# A nanobody against Cas2, swap by swap

The target is the CRISPR-associated endoribonuclease Cas2 from Fretibacterium.

Target sequence: MPGIVHVLAYDIHDDRRRRRMAKLMEGRATRVQESVFETCQTKKQVMELIRDSLPFLNPSEGDSLRAYRVCADCMRHFQTVGGERIDWESALILH

Starting nanobody, numbered sequentially along its chain: EVQLVESGGGLVQPGGSLRLSCAASGFTISDAVMAWFRQAPGKEREGVSGIDIGSGTTYYADSVKGRFTISSDNAKNTVYLQMNSLRPEDTAVYYCARAWVYVEGELYTFLFAYWGKGTLVTVSS

Here is the predicted structure of the unmutated complex.
Amino acid sequence: MPGIVHVLAYDIHDDRRRRRMAKLMEGRATRVQESVFETCQTKKQVMELIRDSLPFLNPSEGDSLRAYRVCADCMRHFQTVGGERIDWESALILH
Amino acid sequence: EVQLVESGGGLVQPGGSLRLSCAASGFTISDAVMAWFRQAPGKEREGVSGIDIGSGTTYYADSVKGRFTISSDNAKNTVYLQMNSLRPEDTAVYYCARAWVYVEGELYTFLFAYWGKGTLVTVSS
């Protein structure tokens, strides 16, 4: 099934909660920076990932998570300095 | 302590306008994601409009697009909702909220951690 590309970024202030979030994200997405992941999943699957991440966030300590959707047309225009661009076009073709 | 205080609600005739204000304290809004929700009697609370203040990106529910405008004033630590061309179906309690989880294009209640107590808007002849 074709997915939708999202960039997921979090800011977690406690080391234990941050490690738990990283473990969750490593199982469901691809790390691109220390606390930034990319994923190609259905909208439902991305929302489920976000719901599963909530126990590792503490809003009273200022923890947060951001999910940015990347339109299919916009994916061809990703730019990086350092690191490797993920080939989301190939991922979208794979079923 | 994070607090959000809404004001500006009231009774207005169809076609009229109101401007809602959400004064924030306990945090600086300049990098926050803020939103307005509303809840009509007997209905679920629904997202109306949102703003990522740091980037200036805004979102509007289809039912209010073109009629409502969300904005902020960082100096006053305040978020606004300008509501024009009001209709009876806009009658609701309007809530200001701050996100702890931002999902682009989505205003689900579970994404928001801090809520005001609401301000009532009644659109009636």

All structures and effects on binding described here are computed by a model, and none is measured.

## The CDR3 strand and its flanks

What does Tyr102→Trp + Phe110→Ser + Tyr114→Ser do in CDR3, the nanobody's third binding loop? The mutant is predicted to bind much more weakly than the starting design, which remains the current lead. Before the swaps, binder Tyr102 hydrogen-bonds backbone to backbone with Leu65 and Ala67 of a target strand and rests against that strand's Arg66 and Tyr68. Binder Phe110 covers target Met47, Arg51 and Leu54, and binder Tyr114 meets target Pro59. The model cannot place the mutant reliably, and no single swap can be blamed.

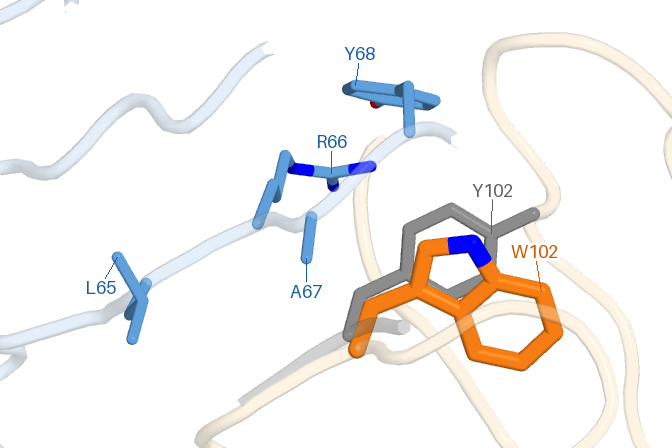
Tyr102→Trp beside target Leu65, Arg66, Ala67 and Tyr68, with the old side chain gray, the new one orange and the target blue. Each close-up shows one of several predicted models, with close polar atoms joined by dashes; a bond that most other predictions lack is treated as absent in the text.

How about Val101→Pro alone? By the model, this mutant is far less likely to bind. Binder Val101 lies against target Leu65, between CDR3 residues that bond to the target's backbone. Proline lacks a backbone NH and fits poorly within a strand, so it may distort that pairing, though there is no dependable structure to show it.

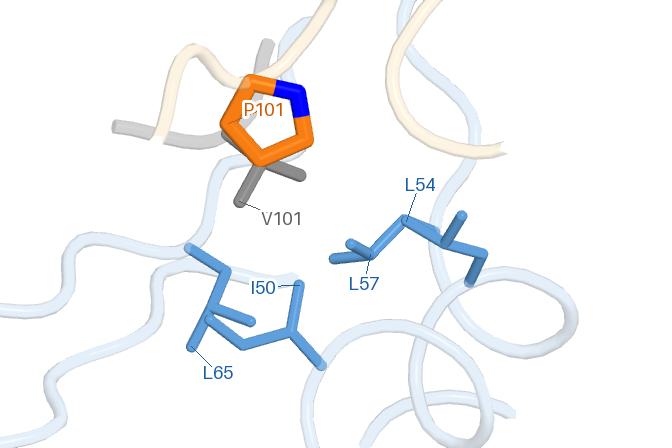
Val101→Pro with target Ile50, Leu54, Leu57 and Leu65.

Further along CDR3, what comes of Tyr108→Ser? Predicted binding is about the same, and the swap is not kept. The tyrosine leans on Met47 in a target helix, whereas serine makes no lasting contact. Binder Val103 now reaches that methionine, which may make up for the missing ring.

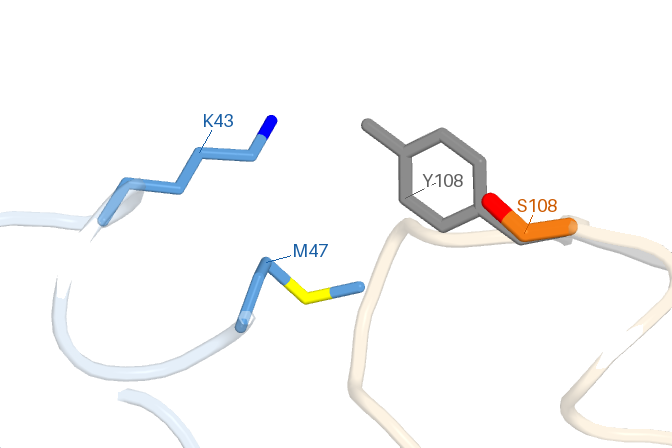
Tyr108→Ser near target Kys43 and Met47.

What if the swap is Val101→Asp? It is expected to hurt badly. Where valine had a nonpolar contact with target Leu65, the mutant has no settled position on Cas2. Burying a charge beside a leucine is costly, and aspartate, like proline, is a poor strand former, so both chemistry and backbone shape may contribute.

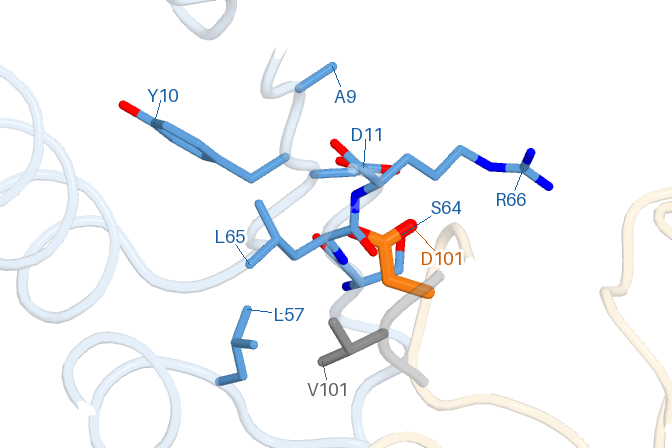
Val101→Asp, laid onto the earlier design's pose, near target Leu57, Ser64, Leu65 and Arg66.

How does Val33→Trp + Asp52→Ala + Tyr102→Ser, spanning all three binding loops, fare? The mutant is expected to be a weaker binder. In the current lead these positions converge on target Arg66: Val33 of CDR1 grazes it, Asp52 of CDR2 forms a salt bridge with it, and Tyr102 of CDR3 lies alongside. Taking away the arginine's charge partner and aromatic neighbour could explain the loss, as could crowding by tryptophan, but the mutant's placement is too uncertain to tell.

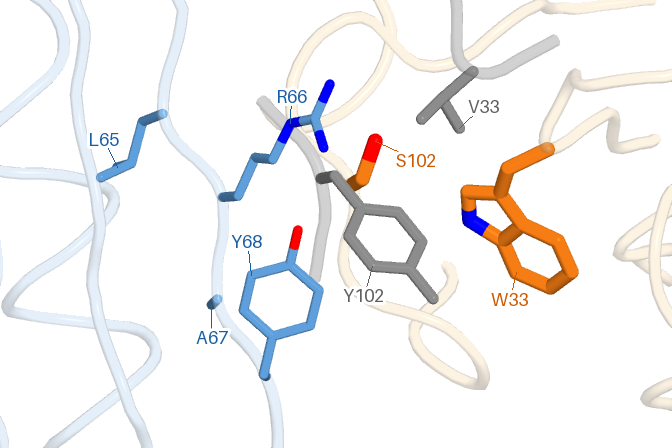
Tyr102→Ser + Val33→Trp with target Leu65, Arg66, Ala67 and Tyr68.

## Along the target's helix

What happens with Phe110→Val in CDR3? The model predicts much weaker binding. Phenylalanine spans Met47, Arg51 and Leu54 on the target helix, and with valine no convincing complex emerges. A short, branched side chain probably cannot reach across this surface, and it offers no polar interaction in exchange.

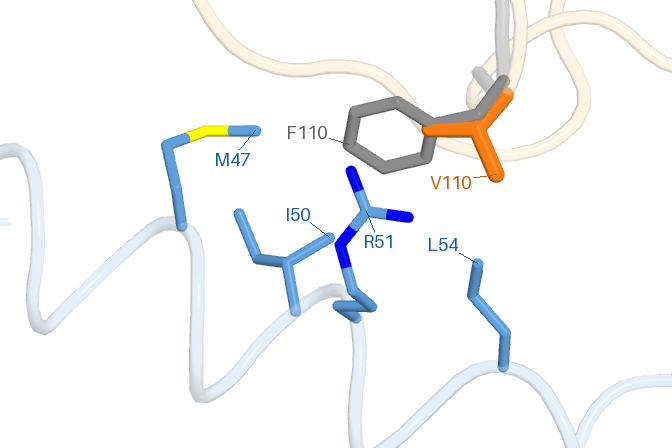
Phe110→Val facing target Met47, Ile50, Arg51 and Leu54.

And Trp100→Tyr + Tyr108→Leu + Leu111→Gly, all in CDR3? This mutant is predicted to bind much more tightly, and it becomes the current lead. Binder Tyr100 keeps the tryptophan's contacts with target Leu57 and Pro59 and its backbone bond to Leu65, but lets go of Leu54. Binder Leu108 still meets target Met47, while Gly111 gives up a faint touch on target Ile50.

Elsewhere, binder Val103 gains contact with target Met47, and binder Glu104 with target Tyr68. Smaller side chains and a flexible glycine may let the loop settle more comfortably, but the credit belongs to the swaps as a group.

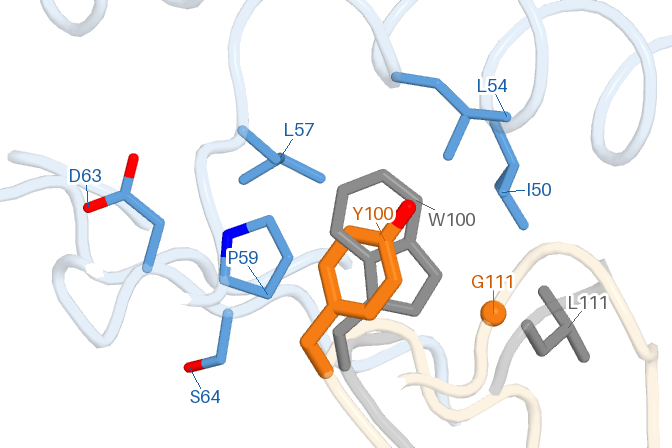
Trp100→Tyr + Leu111→Gly near target Ile50, Leu54, Leu57 and Pro59.

## Where the three loops meet the target

On this new background, what does Asp31→Phe + Tyr102→Pro + Glu106→Arg bring? Binding becomes far less likely, by the model. In the current lead, Asp31 of CDR1 brushes target Arg66, binder Tyr102 pairs with the backbone of target Leu65 and Ala67, and binder Glu106 forms a salt bridge with target Lys43 while touching Met47. Proline removes a backbone hydrogen-bond donor, and arginine would face a like charge. Either could matter, but the swaps come together and yield no trustworthy structure.

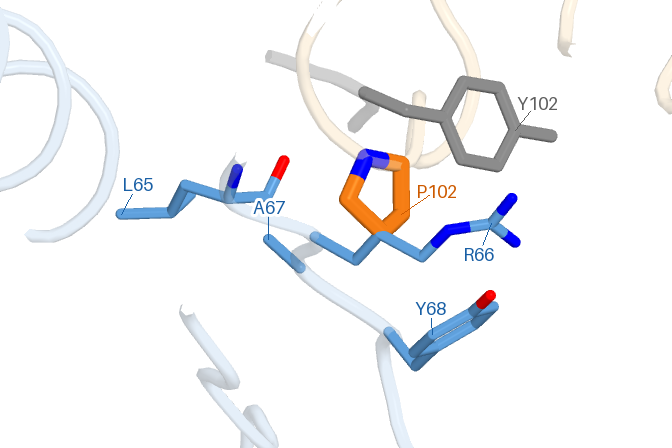
Tyr102→Pro, laid onto the earlier design's pose, beside target Leu65, Arg66, Ala67 and Tyr68.

Where does Asp52→Glu + Val101→Leu + Ala113→Gly leave the nanobody? It is expected to be a much weaker binder. The original residues supply, in turn, the salt bridge to target Arg66 and contacts with target Leu65 and Pro59. Each swap adds or removes just one carbon, yet the model can no longer seat the nanobody with confidence. That suggests a close requirement for size or shape somewhere among these positions.

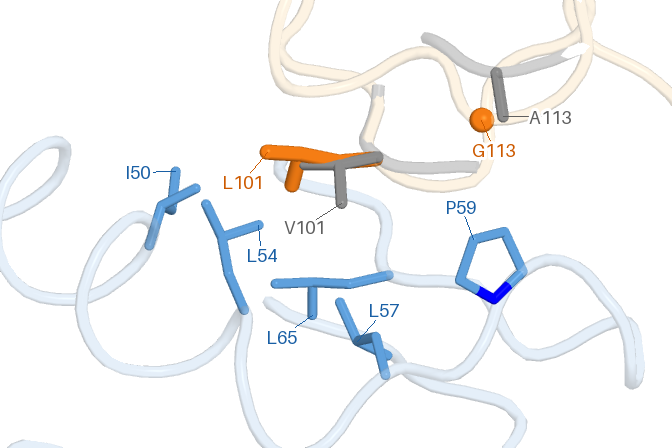
Val101→Leu + Ala113→Gly with target Ile50, Leu54, Leu57, Pro59 and Leu65.

## The nonpolar surface from Met47 to Pro59 of the target

What is the effect of Leu108→Asp? The mutant is predicted to bind far more weakly. Binder Leu108 sits against target Met47, and aspartate finds no steady partner. Serine also lost this contact, in the starting design, without a predicted cost. The trouble may therefore be a negative charge beside a nonpolar patch, or the altered loop may depend more on this position.

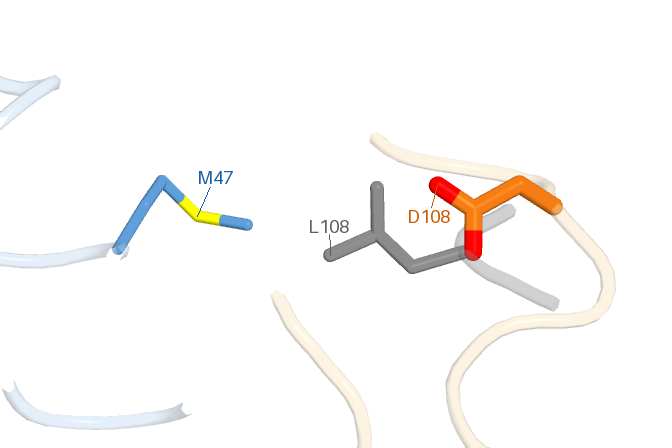
Leu108→Asp next to target Met47.

How does the nanobody respond to Tyr100→Leu? The swap is expected to hurt. Leucine retains the contacts with target Leu57 and Pro59 and the backbone bond to Leu65, and binder Val101 even picks up target Ile50. The contacts do not explain the loss, though a flat ring may fit against proline better than a branched chain does.

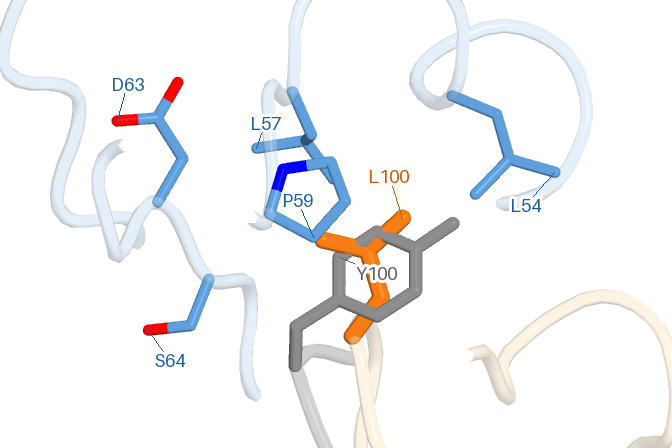
Tyr100→Leu among target Leu54, Leu57, Pro59, Asp63 and Ser64.

What about Val103→Leu, within the paired stretch of CDR3? By the model, the mutant is less likely to bind. Valine touches target Met47 and Ala67, while leucine keeps Ala67 and trades Met47 for Ile50. Binder Leu108 also loses target Met47, although binder Glu106 gains packing against target Lys43. The longer side chain seems to shift how the loop sits on the helix.

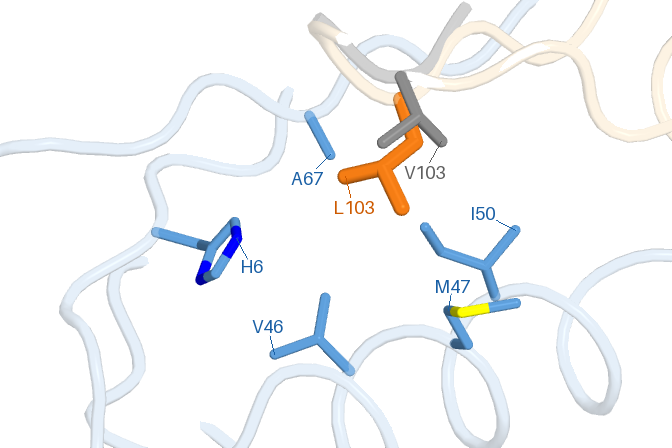
Val103→Leu with target His6, Val46, Met47, Ile50 and Ala67.

Which way does Phe110→Glu go? The mutant is expected to be a stronger binder, and it takes over as the current lead. The phenylalanine lay across target Ile50, Arg51 and Leu54. Glutamate keeps the Leu54 contact and forms a salt bridge with Arg51, while binder Val101 gains target Leu54 and binder Val103 loses target Met47. Unlike the valine tried in the starting design, glutamate offers reach and a complementary charge, which may be why it can replace the ring.

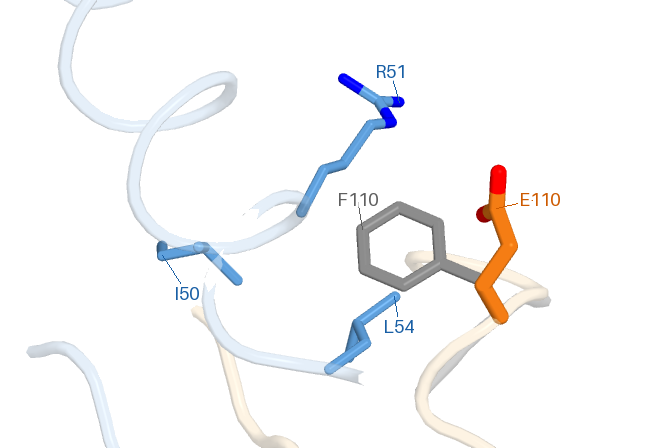
Phe110→Glu facing target Ile50, Arg51 and Leu54.

## The two ends of the paired strand

What follows from Glu104→Thr? Predicted binding hardly moves, so the current lead keeps glutamate. Both residues pair with the backbone of target Ala67 and hydrogen-bond to that of Arg69. Threonine adds further bonding to target Ala67 and contact with Tyr68 and Arg69, while binder Val101 loses target Leu54. The shared backbone pairing may matter more here than the extra contacts.

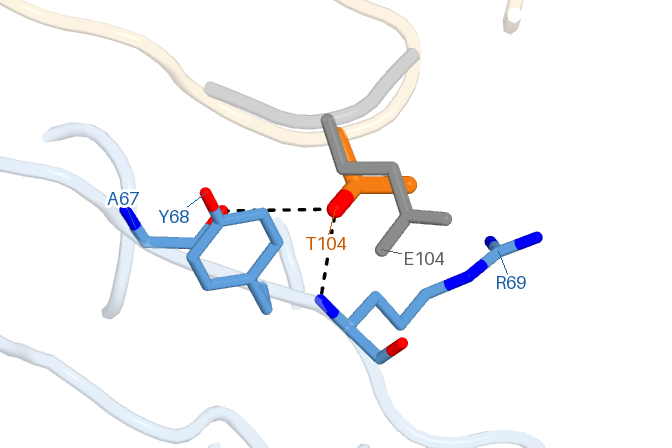
Glu104→Thr alongside target Ala67, Tyr68 and Arg69.

With Glu110 now in the binder, how does Tyr100→Leu turn out? This time it is predicted to bind much more weakly. Again leucine preserves the contacts with target Leu57 and Pro59 and the backbone bond to Leu65. A loss on both backgrounds suggests that touching the same neighbours is not enough, and that side-chain shape counts.

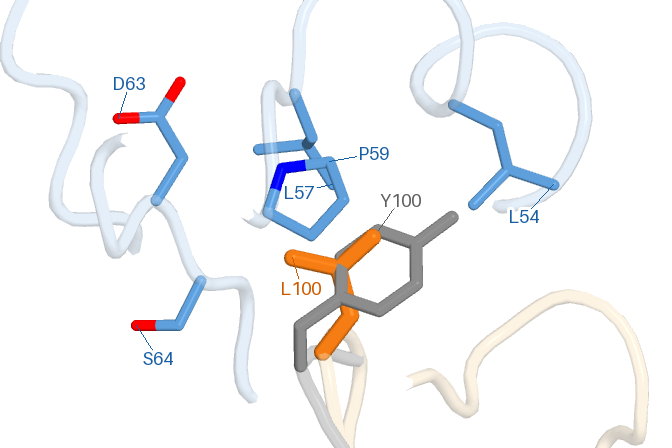
Tyr100→Leu near target Leu54, Leu57, Pro59, Asp63 and Ser64.

And Tyr100→Phe? The mutant is expected to bind about as well as the current lead, which stays unchanged. Phenylalanine keeps the tyrosine's contacts and adds target Leu54, which binder Val101 gives up. Set beside the leucine results, this implies that the ring matters and its hydroxyl is dispensable.

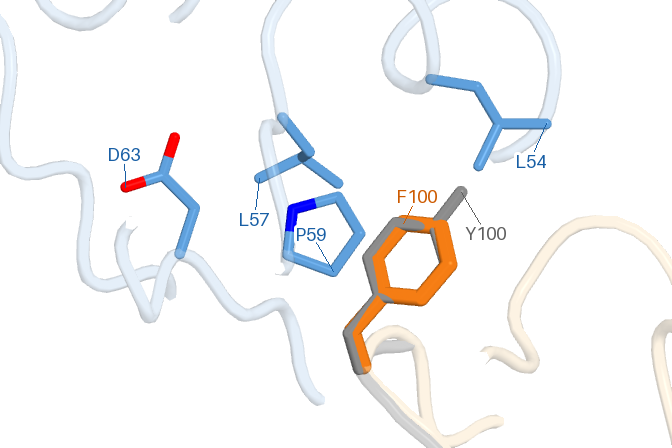
Tyr100→Phe with target Leu54, Leu57, Pro59 and Asp63.

## Toward the base of CDR3

What does Phe112→Tyr do? The swap is expected to help, and it is carried into the current lead. Neither residue has a persistent contact with Cas2, so the contacts offer no explanation. The added hydroxyl might influence the loop's own shape or its exposure to water, but that is conjecture.

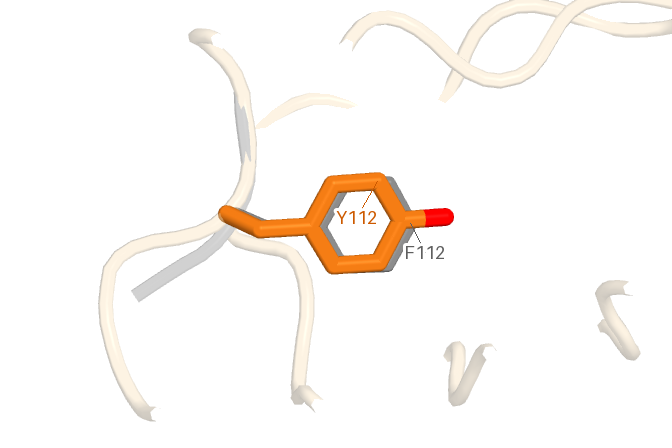
Phe112→Tyr, with no target residue near enough to be drawn.

How does Tyr100→His + Glu110→Gln + Tyr112→Phe compare? The model finds it far less likely to bind. Binder His100 keeps the tyrosine's contacts with target Leu57, Pro59 and Leu65. Binder Glu110 only skims target Arg51 and Leu54 in the current lead, and glutamine skims Leu54 alone. Position 112 still has no steady partner, and binder Glu106 loses its packing against target Lys43. Undoing the helpful swap at 112 plausibly contributes, but its share cannot be separated from those of a more polar ring and a lost charge.

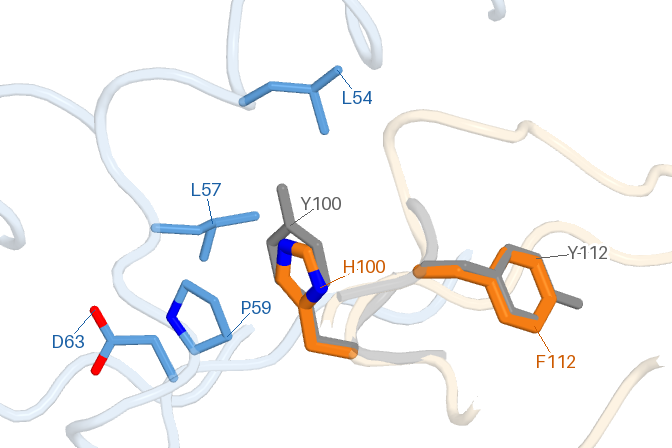
Tyr100→His + Tyr112→Phe with target Leu54, Leu57, Pro59 and Asp63.

## The interface as a whole

The best design overall carries Trp100→Tyr + Tyr108→Leu + Phe110→Glu + Leu111→Gly + Phe112→Tyr. It is predicted to bind much more tightly than the starting nanobody, and its interface is modelled with confidence.

Final sequence: EVQLVESGGGLVQPGGSLRLSCAASGFTISDAVMAWFRQAPGKEREGVSGIDIGSGTTYYADSVKGRFTISSDNAKNTVYLQMNSLRPEDTAVYYCARAYVYVEGELLTEGYAYWGKGTLVTVSS

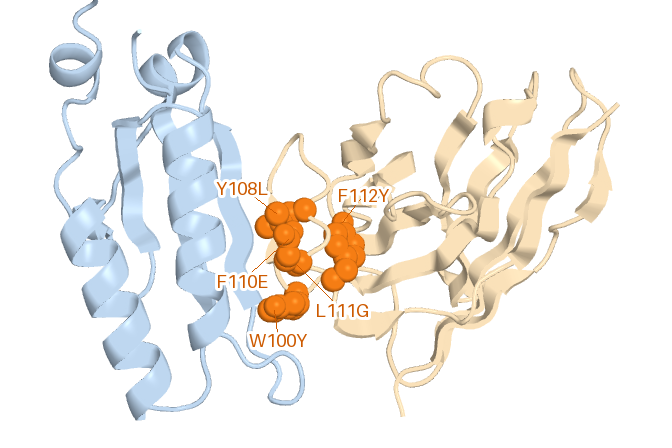
The whole final complex, with Cas2 pale blue, the nanobody pale orange and the side chains that differ from the start as orange spheres.

So what does this target want from a binder? The predictions favor a CDR3 that pairs with the target strand, joining the backbones of binder positions 100, 102 and 104 to target Leu65 and Ala67. Along that stretch they favor tyrosine or phenylalanine at 100, against target Leu57 and Pro59, and compact valines at 101 and 103. Binder position 104 accepts glutamate or threonine.

Around this core, the favored design keeps binder Asp52 and Tyr102 by target Arg66, binder Glu106 opposite target Lys43, and binder Ala113 and Tyr114 at target Pro59, though none of these is tested alone. Binder Leu108 suits the nonpolar surface at target Met47. Glutamate is preferred at binder position 110, although its salt bridge to target Arg51 does not persist in the final model, and tyrosine is preferred at 112 without any steady contact.

In the binder, the predictions argue against proline within the paired strand, aspartate at 101 or 108, leucine at 100 or 103, and valine at 110.